# Mutating a minibinder against a DUF2185 domain-containing protein

Target, a DUF2185 domain-containing protein from Alphaproteobacteria: TAQTGRTQDCTRPRRRNLTSTLAMREPSTQDLPIHWQDVRRSSSIWSSGHAPVKVFRLKAEEIRTLARGRGGAIASDRIPVDGRPVGYMYRSSPRNPQDSGWAFLAGDEDEAYMADATKHGVYDVNTIANYDPEIIPLLDAPIGSAFVRGPSGLVRDPQGAPQD

Starting minibinder, 74 residues: QNFKEDLPIQGISPDSDGIFTIQAQVGDKQALGKYDTKTKELELAKVSNNMTKEEIEEFKEVMFKKFKKLMGLQ

A model of the two together, with the target as the first chain:
């Protein structure tokens, strides 16, 4: 699945089949911020590279119930790992009943970043709401909606969600 | 310690072809799991070294349950 969105234009970040994109990646290794013990040494799912352990800005104890029952979403690491606010969000057709259809981006992800599935993840919508509560009043927007951060906050993008 | 309903999944990320990495945390206890879409099994890859065998199994059970719910799996 190709993702096309070089510089993240606030009005038209590219759509993607992130579920298919999320199945393809090159592993990388990073220093871990905490002590770990390995519980498995099988080669079947432990190729020579491992996905890096991400260091999330919010701990579990800091997550509050702000957007209950909204299902899952995809977000770039720039939000929960780098702590950036949502700069672009759009709603695609849900793939299953638990999928909200939302994707959340910081808005400046370039083409290479968008193509790197390991720089993204699946989250409960509530988790993203804890990182940026400004999304909350927008979560009922219909499929096809998109919002981009302007000077006074997130505003509707009249172009709507990117095409698959 | 009962992690059932309160174990948050911090994030679910792709790893390699058909593999998802799941991170979960409660307090100072953490685990990294791998879900293989071909075998449909989750295995823990790393756990923090402050966890008992019983806690590791409970983390795995709850992580798998929450992962399946969030991903829309049966």
């Amino acid at each position: 699945t190709a993702q096309t969105g070089r510089t993240q234009d606030c009005t038209r970040p590219r759509r993607r089949n992130l579920t298919s994109t999320l199945a393809m990646r090159e592993p990388s290794t990073q220093d871990l911020p905490i002590h770990w013990q390995d519980v498995r040494r099988s080669s079947s799912i432990w190729s020579s590279g491992h996905a890096p352990v991400k260091v999330f800005r919010l701990k579990a104890e800091e997550i509050r119930t702000l957007a209950r029952g909204r299902g899952g979403a995809i977000a770039s690491d720039r939000i929960p790992v780098d702590g950036r606010p949502v700069g672009y969000m759009y709603r695609s057709s849900p793939r299953n009943p638990q999928d909200s259809g939302w994707a959340f981006l910081a808005g400046d992800e370039d083409e290479a970043y968008m193509a790197d599935a390991t720089k993204h993840g699946v989250y409960d919508v509530n988790t993203i709401a804890n990182y940026d509560p400004e999304i909350i009043p927008l979560l009922d927007a219909p499929i096809g909606s998109a919002f981009v951060r302007g000077p006074s906050g997130l505003v509707r993008d009249p172009q709507g969600a990117p095409q698959d | 310690q009962n992690f059932k309903e309160d174990l948050p999944i911090q994030g679910i990320s792709p790893d390699s072809d058909g593999i998802f990495t799941i991170q979960a945390q409660v307090g100072d206890k953490q685990a990294l799991g791998k879900y293989d879409t071909k075998t449909k099994e989750l295995e823990l890859a790393k756990v923090s070294n402050n966890m008992t065998k019983e806690e590791i199994e409970e983390f795995k059970e709850v992580m798998f349950k929450k992962f399946k719910k969030l991903m829309g799996l049966q």

The target site combined a strand running from His120 to Asp124, a stretch from Val53 to Glu61, and a region around Trp36 and Trp46. The binder met it with four strands and a helix, and served as the first reference. All structures and outcomes below were computed, with the predicted interface as the basis for comparison, and none was measured. Residues belong to the binder unless assigned to the target.

## Round 1: Ser13Thr

With threonine in place of Ser13, the modelled interaction got stronger. This first-strand residue kept its hydrogen bond to target Lys54 and now also packed against target Lys54 and Thr118. Threonine's extra methyl group probably filled space while preserving the hydroxyl. The variant became the reference.

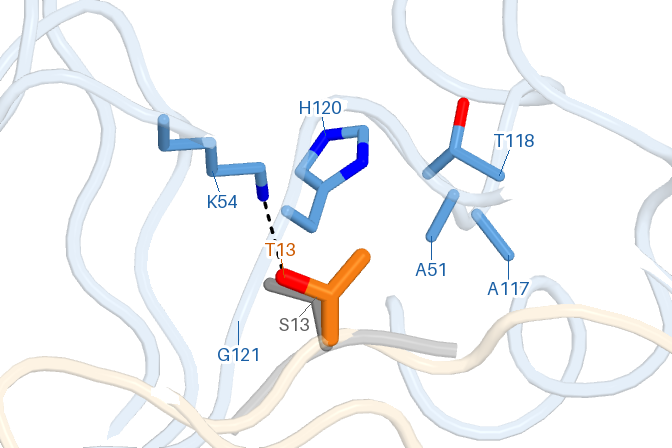
Threonine in place of Ser13 near target Lys54 and Thr118, with the old side chain gray, the new one orange and target residues blue. Dashes in these pictures mark polar contacts in a single prediction; the text follows the consensus of the predictions, so the two can differ.

## Round 2: Asn49Asp

Aspartate in place of Asn49 left predicted binding about the same. The loop residue lost its backbone hydrogen bond and packing with target His35, and the binder shifted, so those contacts seemed dispensable. The reference stood.

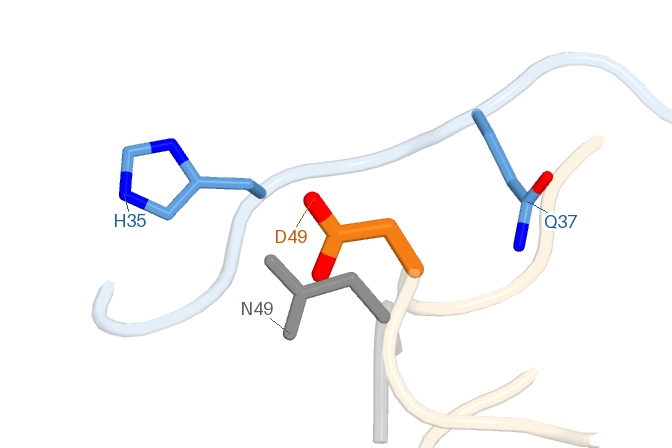
Aspartate in place of Asn49, with target His35 and Gln37.

## Round 3: Asp15Leu

Leucine in place of Asp15 came out level in the prediction. Aspartate, on the first strand, had only grazed the target. Leucine packed against target Pro52, to no evident benefit, and was not kept.

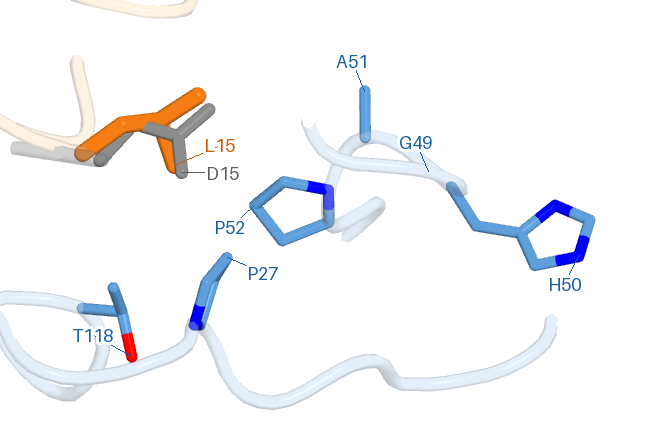
Leucine in place of Asp15, with target His50, Ala51 and Pro52.

## Round 4: Gln23Glu, Gln25His, Leu70Asn

Glutamate in place of Gln23, histidine in place of Gln25 and asparagine in place of Leu70 scored far below the reference. No reliable binding arrangement emerged. The second-strand glutamines had gripped target Val53, Lys54, Phe56 and Lys59 to Glu61, while the helix leucine had covered target Val122 to Asp124. This round could not apportion the damage.

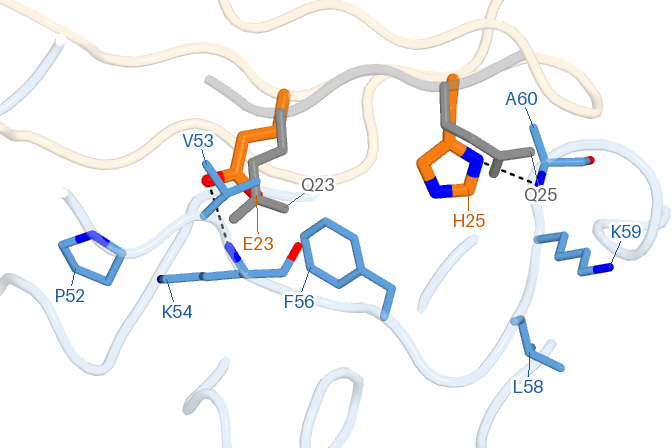
Glutamate in place of Gln23 and histidine in place of Gln25, with target Lys54, Phe56 and Ala60.

## Round 5: Gln25Asp, Ser48Tyr, Asn49Asp

Aspartate in place of Gln25, tyrosine in place of Ser48 and aspartate in place of Asn49 were together predicted to impair binding. Asp25 still bonded to the backbone of target Ala60 but lost target Lys59 and Glu61, perhaps being too short or repelled by the glutamate. The binder shifted, and both loop positions lost their backbone hydrogen bonds to the target.

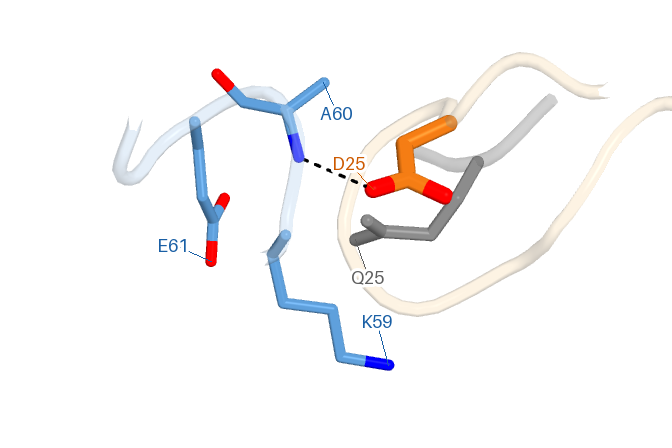
Aspartate in place of Gln25, with target Lys59, Ala60 and Glu61.

## Round 6: Ile12Leu, Lys69Trp, Leu70Tyr

The modelled interaction became much weaker with leucine in place of Ile12, tryptophan in place of Lys69 and tyrosine in place of Leu70. Leu12 kept the contacts with target Val122, and both aromatic rings gained contacts, including target Gly72. However, the binder moved, separating Gln23 from target Phe56 and Gln25 from target Lys59 and Ala60. Bulk on the helix may have displaced the second strand.

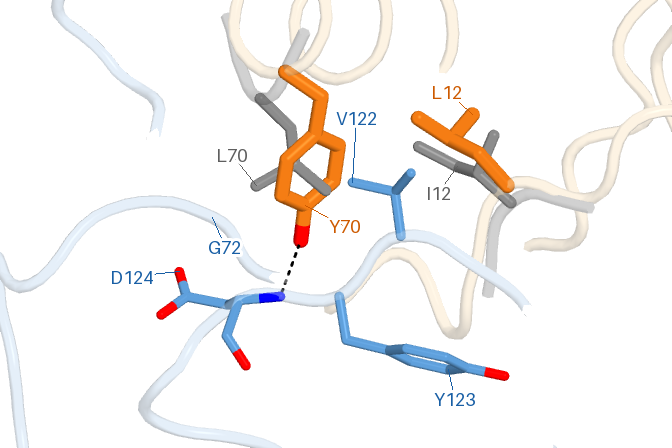
Tyrosine in place of Leu70 and leucine in place of Ile12, with target Gly72 and Val122 to Asp124.

## Round 7: Gln10Ile

Isoleucine in place of Gln10 came out behind in the prediction. It still packed against target Phe56 from the first strand and also reached target Ala60, but Gln25 lost its hydrogen bond to that alanine's backbone. The new packing may have cost more than it supplied.

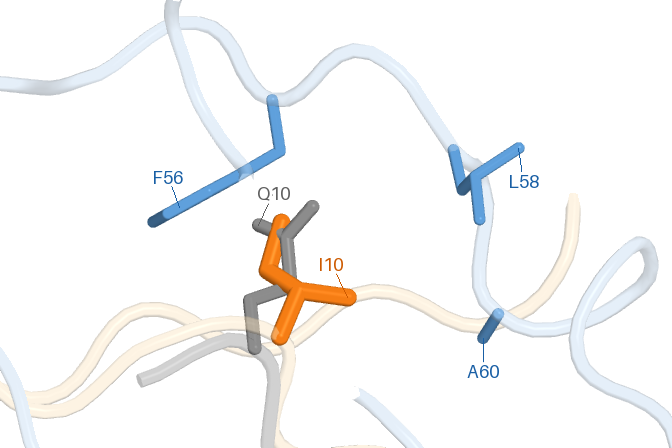
Isoleucine in place of Gln10, with target Phe56, Leu58 and Ala60.

## Round 8: Met71Gln

Glutamine in place of Met71 was predicted to impair binding severely. Both helix residues packed against target Val122 and bonded through their backbone to target Asn96. Elsewhere, some packing appeared and Gly27 lost its bond to target Glu61. These changes hardly explained so large a drop, though a polar amide may suit valine's hydrocarbon surface poorly.

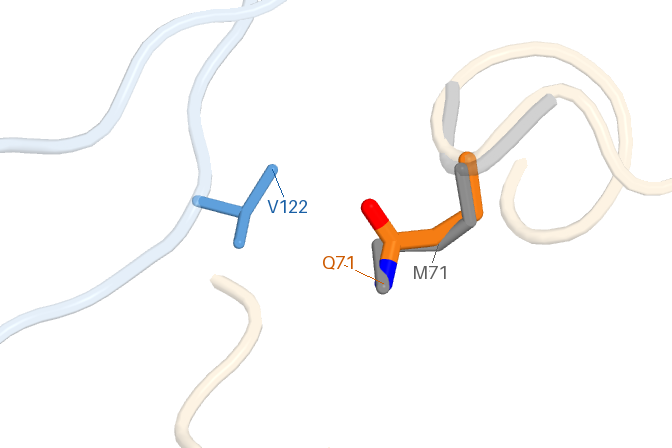
Glutamine in place of Met71, with target Val122.

## Round 9: Thr13Trp, Ser48Tyr, Asn49His

Tryptophan in place of Thr13, tyrosine in place of Ser48 and histidine in place of Asn49 fell far behind in the prediction. Trp13 packed against target Lys54 and Phe56 but gave up the hydrogen bond to the lysine and the contact with target Thr118. The binder shifted, and the loop lost its bonds to target His35 and Gln37. Crowding at position 13 was one possible cause.

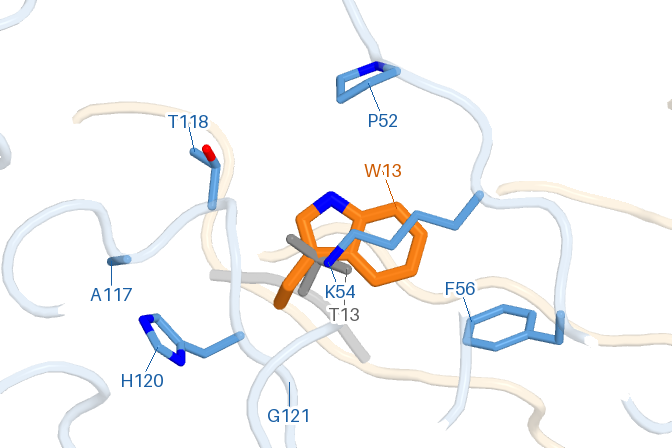
Tryptophan in place of Thr13, with target Lys54, Phe56 and Thr118.

## Round 10: Thr13Asn

Asparagine in place of Thr13 made the modelled interaction far weaker. It retained the hydrogen bond and packing with target Lys54 but lost target Thr118, while Gln25 let go of target Lys59 to Glu61. Hydrogen bonding alone was apparently insufficient here, and threonine's compact shape probably mattered too.

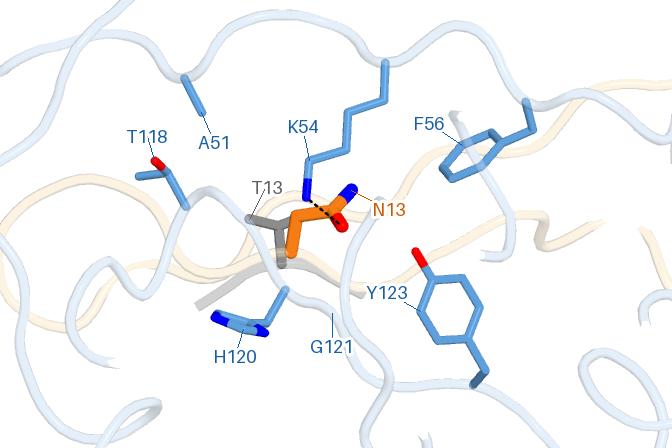
Asparagine in place of Thr13, with target Lys54 and Thr118.

## Round 11: Lys46Leu, Asn49Ile, Leu70Val

Leucine in place of Lys46, isoleucine in place of Asn49 and valine in place of Leu70 scored far below the reference. The original residues had touched target Trp36, His35 and Val122 to Asp124, respectively. The variant's placement was too uncertain to reveal which mutation was responsible.

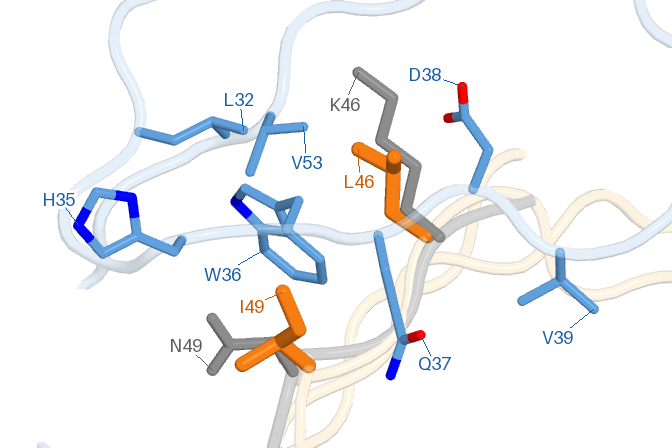
Leucine in place of Lys46 and isoleucine in place of Asn49, laid onto the earlier design's pose near target His35 and Trp36.

## Round 12: Gln23Glu, Ala45Asp, Lys46Phe

With glutamate in place of Gln23, aspartate in place of Ala45 and phenylalanine in place of Lys46, predicted binding dropped sharply. Glu23 kept its bond to the backbone of target Lys54 but no longer packed against that residue. The mutated fourth-strand positions lost target Trp36, Val39 and Trp46, and as the binder shifted, Gln25 lost target Lys59 and Ala60. The reference remained the round 1 design.

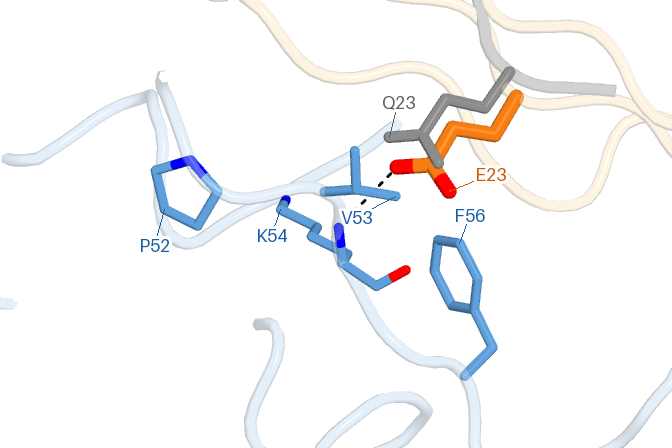
Glutamate in place of Gln23, with target Val53, Lys54 and Phe56.

## Round 13: Pro8Ile, Ile12Val, Asn49Asp

Isoleucine in place of Pro8, valine in place of Ile12 and aspartate in place of Asn49 came out ahead in the prediction. Ile8 packed against target Ala60 as proline had, and Val12 kept the backbone bond to target Val122 but lost the packing. Gln25 gained packing on target Ala60, and Lys46 on target Trp46, while the bonds to target Glu61 and His35 disappeared.

Since Asp49 alone had been neutral, the gain probably came from the first strand, where isoleucine and valine both suit an extended backbone, but neither was tested alone. All three mutations entered the new reference.

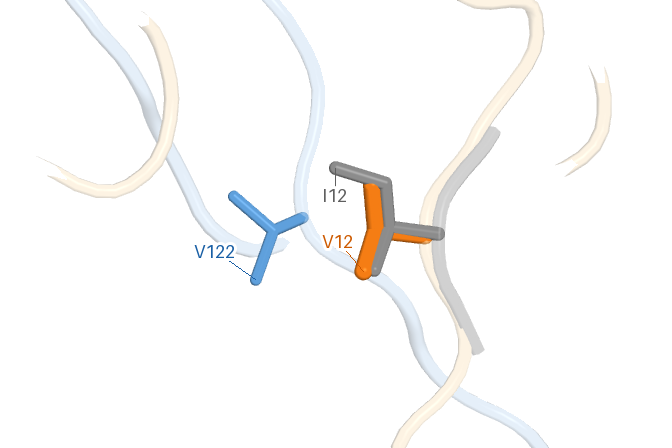
Valine in place of Ile12, with target Val122.

## Round 14: Leu70Asn

Asparagine in place of Leu70 scored far below the new reference. Leucine had packed across target Val122, Tyr123 and Asp124, whereas asparagine held no lasting contact. This suggested a need for nonpolar packing there, and the same mutation might account for much of the loss in round 4.

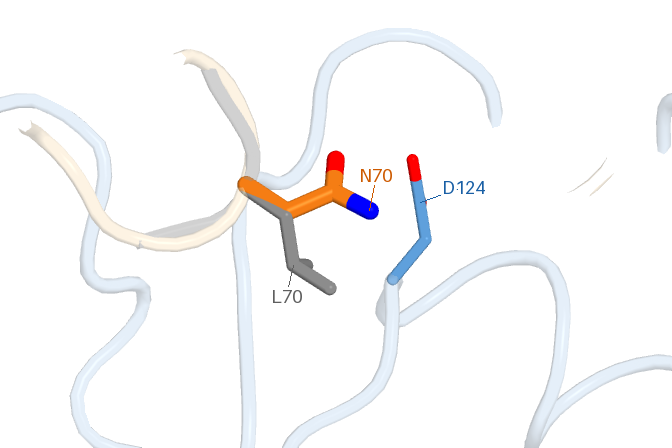
Asparagine in place of Leu70 near target Asp124, with the old binder laid onto the new pose.

## Round 15: Ser48Thr

Threonine in place of Ser48 made no appreciable difference to the modelled interaction. Serine had no persistent target contact in this reference, while threonine packed against target Trp36. The added loop contact seemed to count for little, and serine stayed.

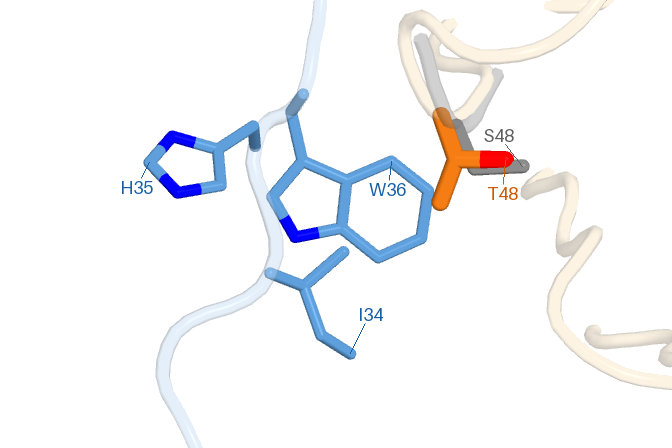
Threonine in place of Ser48, with target Ile34, His35 and Trp36.

## Round 16: Lys46Glu

Glutamate in place of Lys46 scored about even with the reference and was not kept. The binder shifted, and this residue exchanged target Trp36 and Trp46 for target Ile45. Ile8 gained target Ile63, while Gln25 lost target Lys59. A positive charge at position 46 appeared unnecessary.

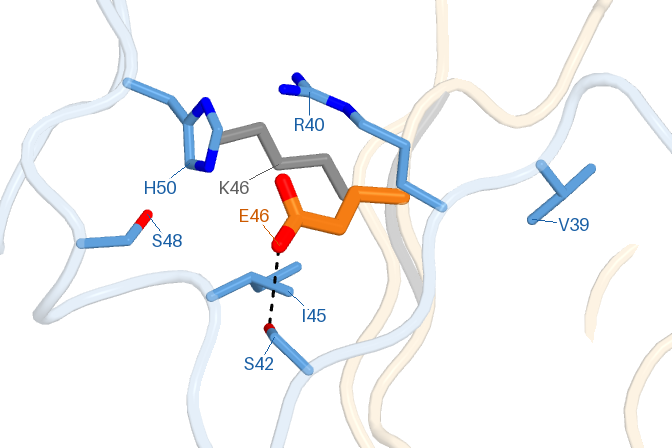
Glutamate in place of Lys46 near target Arg40 and Ile45, with the old binder laid onto the new pose.

## The final design

The best design came from round 13 and carried Ile8, Val12, Thr13 and Asp49. It scored far above the starting binder, with a confidently predicted interface.

Final sequence: QNFKEDLIIQGVTPDSDGIFTIQAQVGDKQALGKYDTKTKELELAKVSDNMTKEEIEEFKEVMFKKFKKLMGLQ

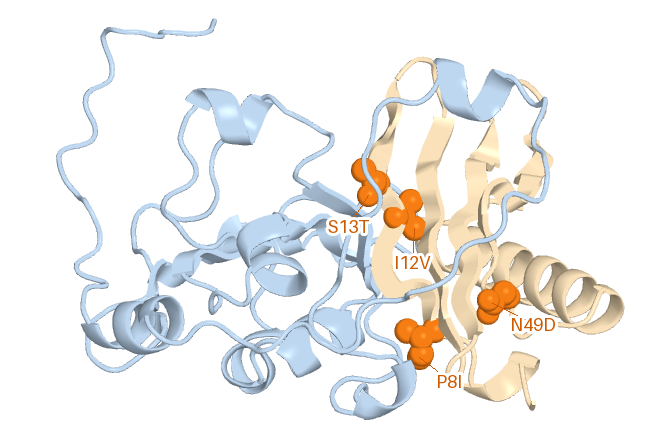
The final complex, with the target pale blue, the binder pale orange and side chains that differ from the start as orange spheres.

The predictions favored a binder whose first strand paired with target Val122 through the backbone at position 12, followed by a small, branched, hydroxyl-bearing threonine against target Lys54 and Thr118. On the helix, they favored nonpolar Leu70 and Met71 over the target's Val122 to Asp124 strand. Glutamines at 10, 23 and 25 served the target stretch from Lys54 to Ala60, although those at 23 and 25 were never changed alone.

The clearest things to avoid were polar amides at 13, 70 and 71, and isoleucine at 10. Large aromatics at 13, 69 and 70 were also suspect, though tested only in combinations. Positions 15, 46, 48 and 49 each tolerated a single mutation, and extra contacts did not by themselves improve predicted binding.